# Mutating a helical minibinder against fatty acid-binding protein 5

The target was fatty acid-binding protein 5, a small intracellular lipid carrier. Its binding site centred on a largely hydrophobic helix and the loops nearby.

Target sequence: MASLKDLEGKWRLMESHGFEEYMKELGVGLALRKMAAMAKPDCIITCDGNNITVKTESTVKTTVFSCNLGEKFDETTADGRKTETVCTFQDGALVQHQQWDGKESTITRKLKDGKMIVECVMNNATCTRVYEKVQ

Starting binder, 81 residues: GPEEEEEERRELRKRLRKEIPTARMATRLIRRFKSQIANLDLSSPAGQAEKRELEELIYRLRDIRKIALAEIAAIRAALAQ

Modelled complex:
Amino acid sequence: MASLKDLEGKWRLMESHGFEEYMKELGVGLALRKMAAMAKPDCIITCDGNNITVKTESTVKTTVFSCNLGEKFDETTADGRKTETVCTFQDGALVQHQQWDGKESTITRKLKDGKMIVECVMNNATCTRVYEKVQ
Amino acid sequence: GPEEEEEERRELRKRLRKEIPTARMATRLIRRFKSQIANLDLSSPAGQAEKRELEELIYRLRDIRKIALAEIAAIRAALAQ
């Protein structure tokens, strides 16, 4: 079973399925959805014990958050939501749970066949994004 | 009713606050990419390939900007009622 340390590194987006539908469920407008969809971000994950930092870099925008696993923190998302967020590590996956305005979304990151599989869920919308390790 | 109308107006203002920065970012990126194209070495296949990629991004950004500007105009018209 993969550990949190196995997710550490720089990852590059290679495949994206359902991202615009997920963003639409989040309430993201058409123009911003198109702008976000054209981006091919790198995701940089670093871990120091239970502290995790996730940085997302693209030509469009850079975001970053740091947190301790299991501890609530205030997150400003790339699309401008202000969420109460908790990250946990469960069953080999980094699980990021966001809550705002009575709504919720879950982002799950796990290793599969050397790739980082990111699943984003809100209500009935599911997005899958596949990242490969940058060598 | 009045409560529903005020909620709708509040949501329109939230959308406006997202669309204006989107249009501005599209403009800024278009300028950046045009500058990058101007500095490419077009005598090489790599430079020519990068130019084509940047031109496609500019095309998509112009479309995005057009959408954002249309939405901004529609929201402002709705709020003026």

All structures and mutation effects described here were predicted by computer, not measured.

Initially, the binder's first helix set Thr22 against target Ala31 and Leu32, Met25 against target Met35, and Leu29 against target Val60. On its second helix, Leu57, Arg60 and Leu61 gathered around target Met38, Ile64 met target Ala31, Lys34 and Met35, and Ile67 met target Leu30, Ala31 and Lys34.

Each variant was built from, and compared with, the template: the best design so far. All mutations were in the binder.

## Leu61→Phe

Leu61→Phe was a predicted regression from the template. The ring added target Met35 to leucine's contact with target Met38, but binder Leu57 lost its hold on that same Met38. The bulkier residue may have crowded its neighbour.

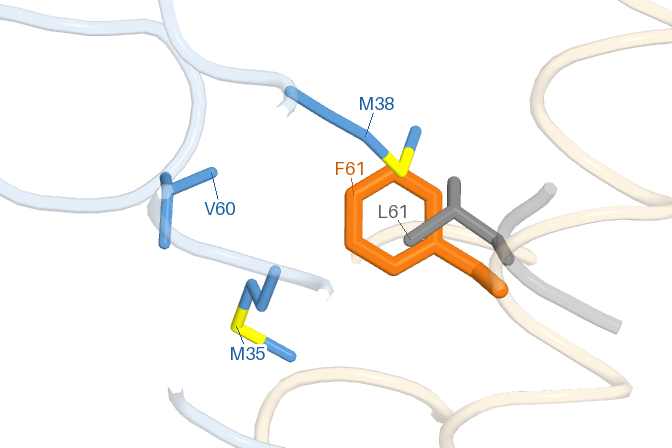
Leu61→Phe beside target Met35, Met38 and Val60, with the old side chain gray, the new one orange and target residues blue. Only one of the repeated predictions is pictured each time, with dashes for its possible hydrogen bonds; only those that persist from model to model count as bonds in the text.

## Glu4→Pro

In the model, Glu4→Pro appeared to leave binding no better or worse, and the template stood. Neither residue made steady contact with the target. Proline usually disrupts helices, but is often tolerated in their first turn.

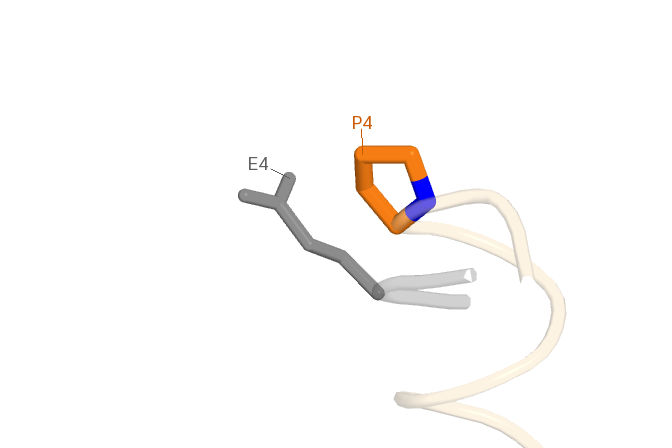
Glu4→Pro, with no target residue close enough to draw.

## Ile64→Asp

For Ile64→Asp, predicted binding was far lower. Isoleucine had rested against target Ala31, Lys34 and Met35, whereas the variant could not be placed reliably. Burying a carboxylate on this mostly nonpolar surface probably cost more than the nearby lysine could repay.

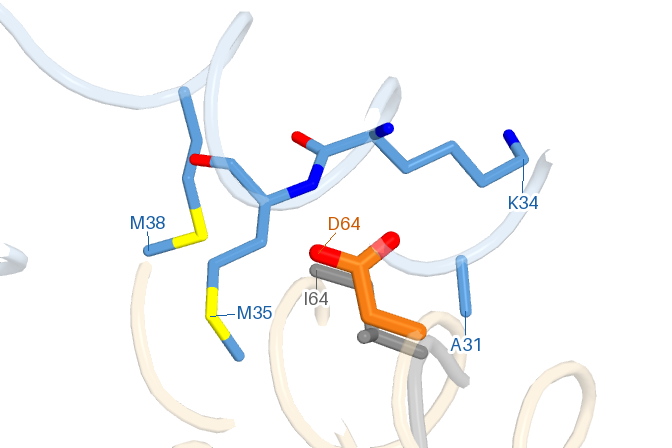
Ile64→Asp overlaid on the template's pose, with target Ala31, Lys34, Met35 and Met38.

## Met25→His and Ala74→Arg

With Met25→His and Ala74→Arg, the binder was expected to be tighter, and this variant became the template. Histidine preserved the contact with target Met35, reached target Val60 and hydrogen-bonded to its backbone. Binder Arg32 also gained a hydrogen bond to the backbone of target Thr59. Position 74 had no steady contact before or after, making histidine the likelier contributor, although neither mutation was tested alone.

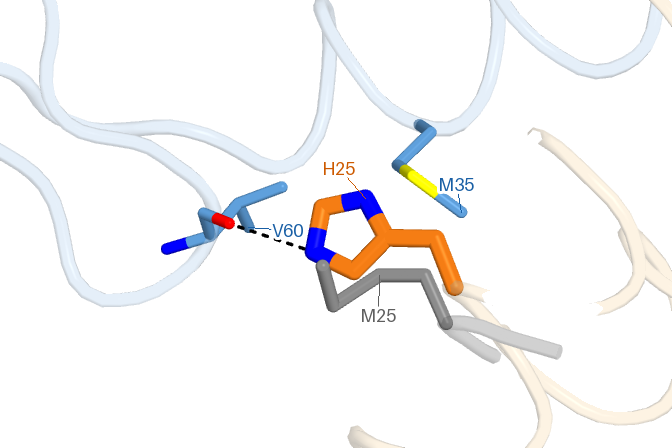
Met25→His with target Met35 and Val60.

## Phe33→Trp and Ala68→Leu

Phe33→Trp with Ala68→Leu was a large predicted step back. Binder Phe33 had only grazed target Thr59, as had binder Ala68 target Ala31. Enlarging both left no dependable bound arrangement, suggesting that at least one position lacked room.

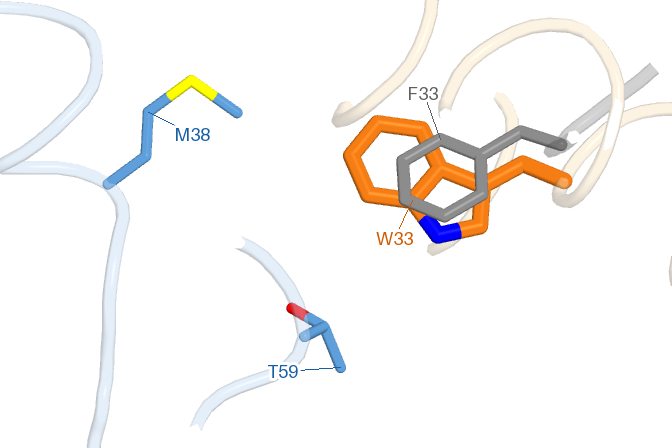
Phe33→Trp near target Met38 and Thr59.

## Lys18→Tyr and Thr22→Val

As modelled, Lys18→Tyr and Thr22→Val left the binder worse at binding. On the first helix, tyrosine traded lysine's faint contacts with target Asp79, Gly80 and Arg81 for packing against target Val28 and Leu32. Valine kept target Ala31 and added Leu32, which threonine did not engage in this template. The added packing did not explain the decline.

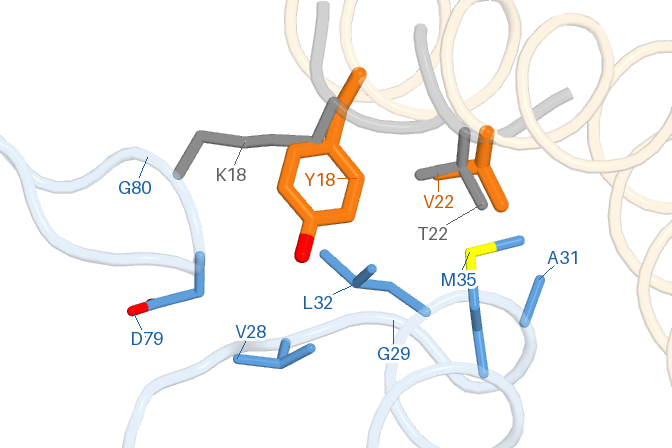
Lys18→Tyr and Thr22→Val among target Val28, Ala31, Leu32, Asp79 and Gly80.

## Leu61→Glu and Ala68→Leu

For Leu61→Glu with Ala68→Leu, computed binding fell sharply, and no convincing complex emerged. Glutamate put a charge where leucine had covered target Met38, while position 68 gained bulk beside target Ala31. Either could have been responsible, though Ala68→Leu had now featured in two large losses.

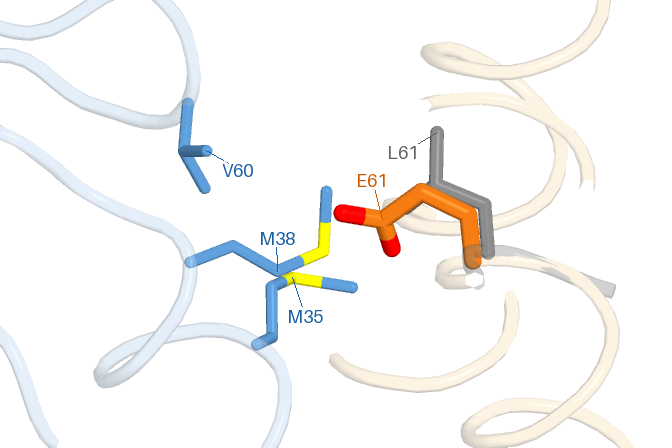
Leu61→Glu superimposed on the template's pose, with target Met35, Met38 and Val60.

## Ile67→Met

Ile67→Met was predicted to make the binder far looser. Methionine still reached target Leu30 and Lys34 but lost target Ala31. Both side chains are hydrophobic, so shape probably mattered: branched isoleucine may have filled a space that flexible, unbranched methionine left open.

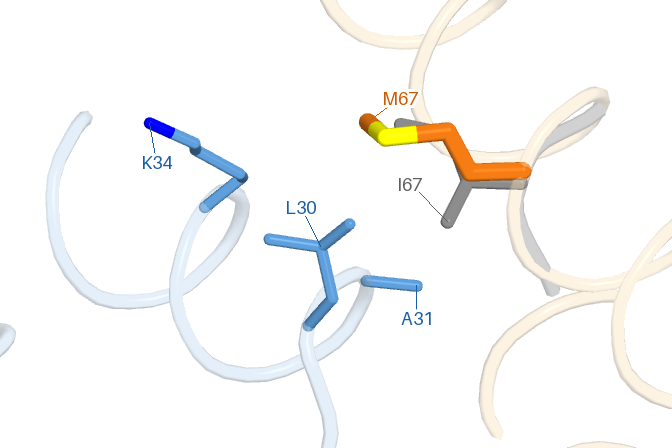
Ile67→Met against target Leu30, Ala31 and Lys34.

## Pro21→Ala and Ile64→Val

Pro21→Ala with Ile64→Val was a predicted improvement, and both were carried forward. Valine retained target Ala31, Lys34 and Met35 but gave up Met38, which isoleucine had reached in this template. Meanwhile, binder Leu61 gained target Met35. Position 21 had no steady contact either way. Removing proline may have regularised the first helix, or the smaller valine may have let the second settle differently; the pair did not separate these explanations.

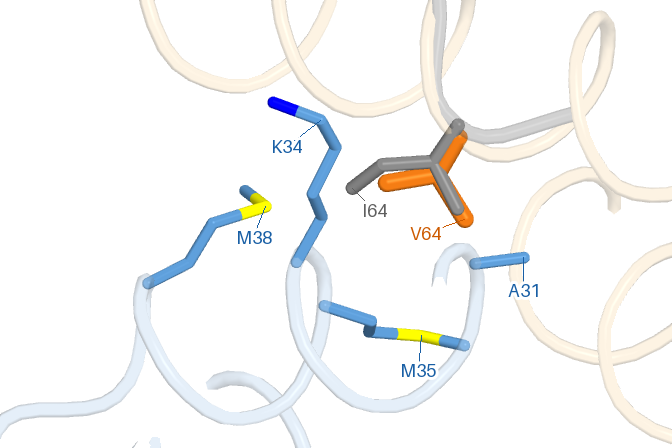
Ile64→Val with target Ala31, Lys34, Met35 and Met38.

## Arg15→Lys

In the model, Arg15→Lys seemed neither to help nor to hurt binding, and it was not kept. The swap preserved a positive charge on the first helix, and neither residue consistently touched the target.

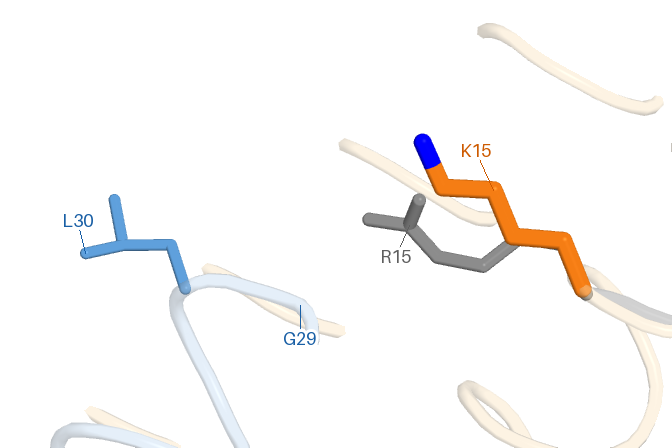
Arg15→Lys near target Gly29 and Leu30.

## Glu19→Gln and Thr22→Ile

For Glu19→Gln with Thr22→Ile, predicted binding was much lower, and the binder's placement became uncertain. Binder Glu19 had brushed target Gly29 and Ala31, while binder Thr22 had sat against target Ala31 and Leu32. The earlier valine variant also fared poorly, hinting that position 22 suited small, polar threonine, but both tests included a second mutation.

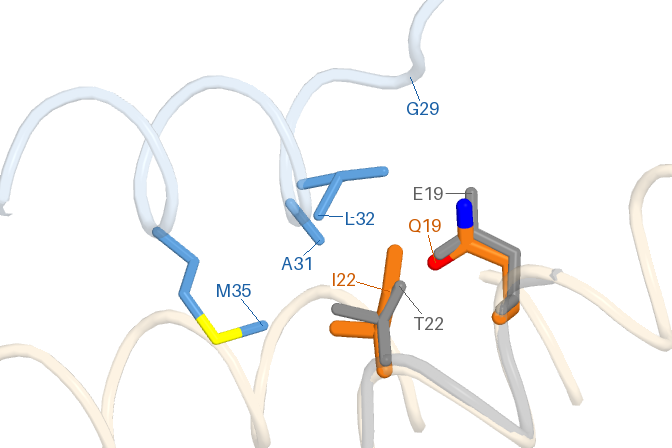
Glu19→Gln and Thr22→Ile laid over the template's pose, with target Gly29, Ala31, Leu32 and Met35.

## Arg15→Lys and Ala68→Glu

With Arg15→Lys and Ala68→Glu, the binder was expected to be much looser. Position 15 still had no steady contact. Glutamate pressed against target Ala31, which alanine had only skimmed, and binder Phe33 gained packing against target Thr59. Because Arg15→Lys alone was neutral, glutamate was the likely cause, perhaps by forcing bulk and charge against a nonpolar spot.

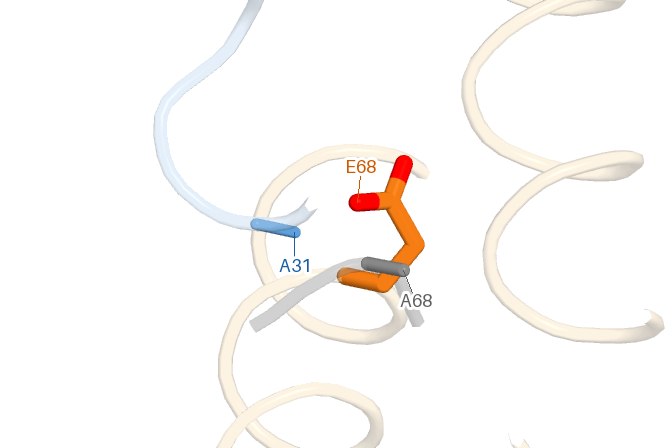
Ala68→Glu beside target Ala31.

## His25→Trp and Asp63→Gln

His25→Trp with Asp63→Gln was a large predicted regression, with no trustworthy binding geometry. Histidine had contacted target Met35, Val60 and Lys61 and hydrogen-bonded to the Val60 backbone, whereas aspartate had scarcely reached target Lys34. Tryptophan may have been too large for histidine's niche, although the other mutation could have contributed.

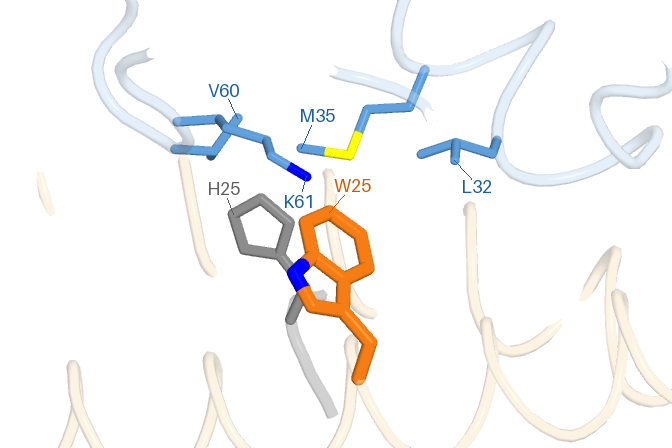
His25→Trp among target Leu32, Met35, Val60 and Lys61.

## Leu61→Lys and Ile67→Thr

As modelled, Leu61→Lys and Ile67→Thr left the binder far worse at binding. Leucine had covered target Met35 and Met38, and isoleucine target Leu30, Ala31 and Lys34. The variant found no well-defined position, plausibly because both parts of the second helix's hydrophobic face became more polar.

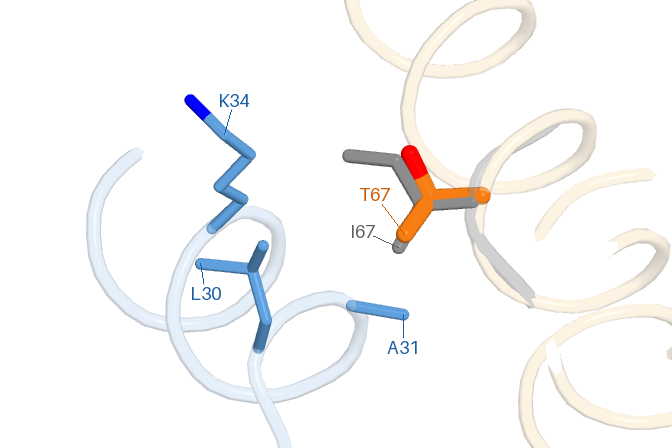
Ile67→Thr overlaid on the template's pose, with target Leu30, Ala31 and Lys34.

## Glu53→Lys

For Glu53→Lys, predicted binding was higher, and the variant became the template. Neither residue at this second-helix position made steady target contact, so the contacts offered no explanation. The charge reversal may have altered longer-range electrostatics or interactions within the binder.

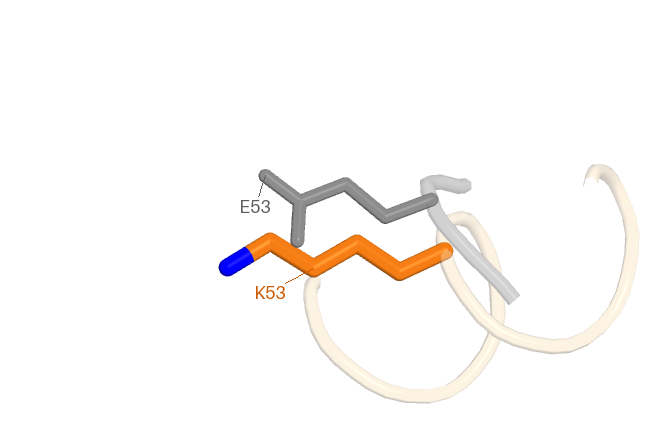
Glu53→Lys, with no target residue near enough to show.

## Glu19→Asp and Arg60→Asp

Glu19→Asp with Arg60→Asp was predicted to loosen binding. Binder Asp60 still met target Met38, while Asp19 kept a glancing contact with target Ala31 but not Gly29. Elsewhere, the template's salt bridge from binder Lys14 to target Asp101 disappeared, binder Thr22 lost target Leu32, and binder His25 lost target Lys61. These losses suggested a shift in the first helix's seating.

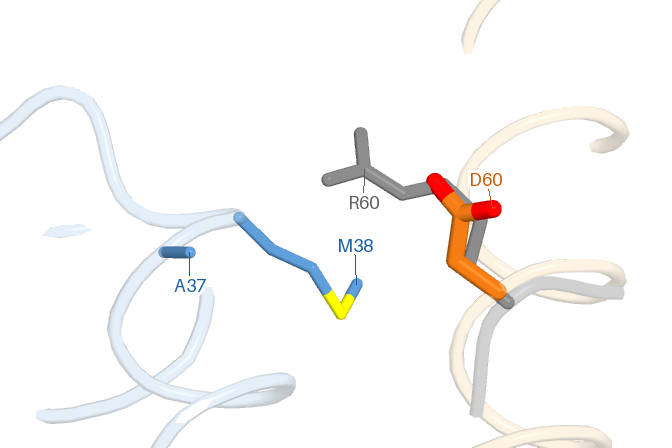
Arg60→Asp beside target Ala37 and Met38.

## Leu57→Arg and Leu61→Asn

Leu57→Arg with Leu61→Asn was a major predicted setback, leaving the complex poorly defined. Both leucines had touched target Met38, and Leu61 also reached target Met35. Charged and polar replacements probably deprived these methionines of their hydrophobic cover.

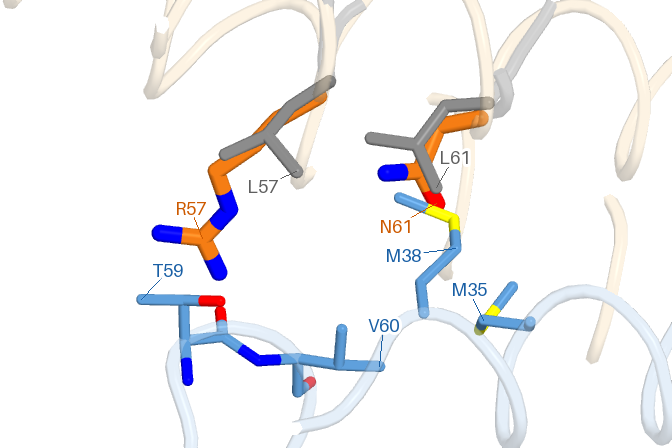
Leu57→Arg and Leu61→Asn superimposed on the template's pose, with target Met35, Met38, Thr59 and Val60.

## Leu61→Met

In the model, Leu61→Met appeared to leave binding about the same, so leucine stayed. Methionine preserved the contacts with target Met35 and Met38. A flexible nonpolar chain apparently fitted where rigid phenylalanine, on an earlier template, had done less well.

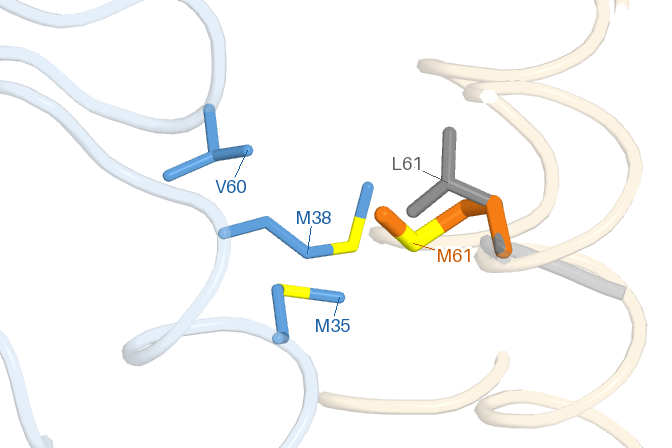
Leu61→Met with target Met35, Met38 and Val60.

## Glu19→Asp and Ala68→Val

For Glu19→Asp with Ala68→Val, computed binding was far lower. Valine leaned on target Ala31 more fully than alanine had, while aspartate grazed it and lost target Gly29. Binder Lys14, Thr22 and His25 again lost target Asp101, Leu32 and Lys61, respectively. That repetition pointed to the shared Glu19→Asp, while the steeper decline may have reflected crowding at position 68.

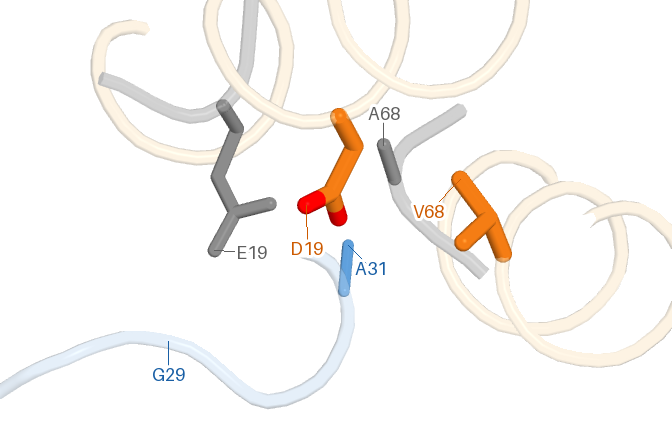
Glu19→Asp and Ala68→Val near target Gly29 and Ala31.

## The final design

The best design carried Pro21→Ala, Met25→His, Glu53→Lys, Ile64→Val and Ala74→Arg. It was predicted to bind far better than the starting binder, with a confidently modelled interface.

Final sequence: GPEEEEEERRELRKRLRKEIATARHATRLIRRFKSQIANLDLSSPAGQAEKRKLEELIYRLRDVRKIALAEIARIRAALAQ

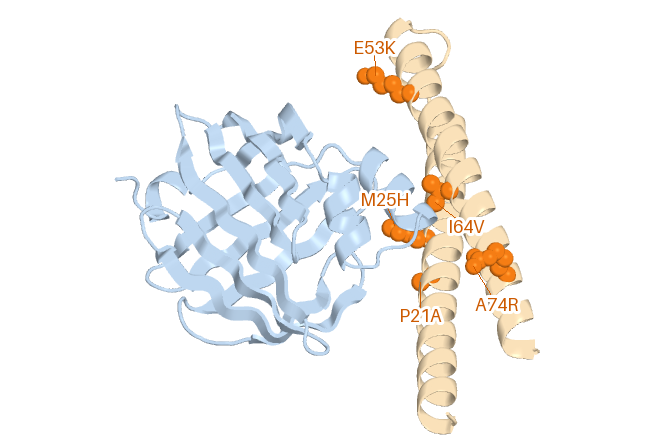
The final complex, with the target pale blue, the binder pale orange and side chains that differ from the start as orange spheres.

## What this target wants from a binder

The predictions favoured a closely fitted hydrophobic face on the second helix. Binder Leu57 and leucine or methionine at 61 covered target Met38, alongside binder Arg60. Branched Val64 and Ile67 fitted around target Ala31 and Lys34. Every variant that put a polar or charged residue at 57, 61, 64 or 67 fared far worse, and even nonpolar Phe61 and Met67 were disfavoured.

On the first helix, the favoured arrangement combined packing with polar interactions: small Thr22 against target Ala31 and Leu32, His25 hydrogen-bonded to the target Val60 backbone, Leu29 against that valine, and Lys14 paired with target Asp101. Away from direct contact, lysine was preferred to glutamate at binder position 53.

The predictions also argued for keeping binder Ala68 small and Glu19 unchanged, although that evidence came from paired mutations. A light contact did not necessarily mean spare room, and several variants gained packing while losing predicted binding strength.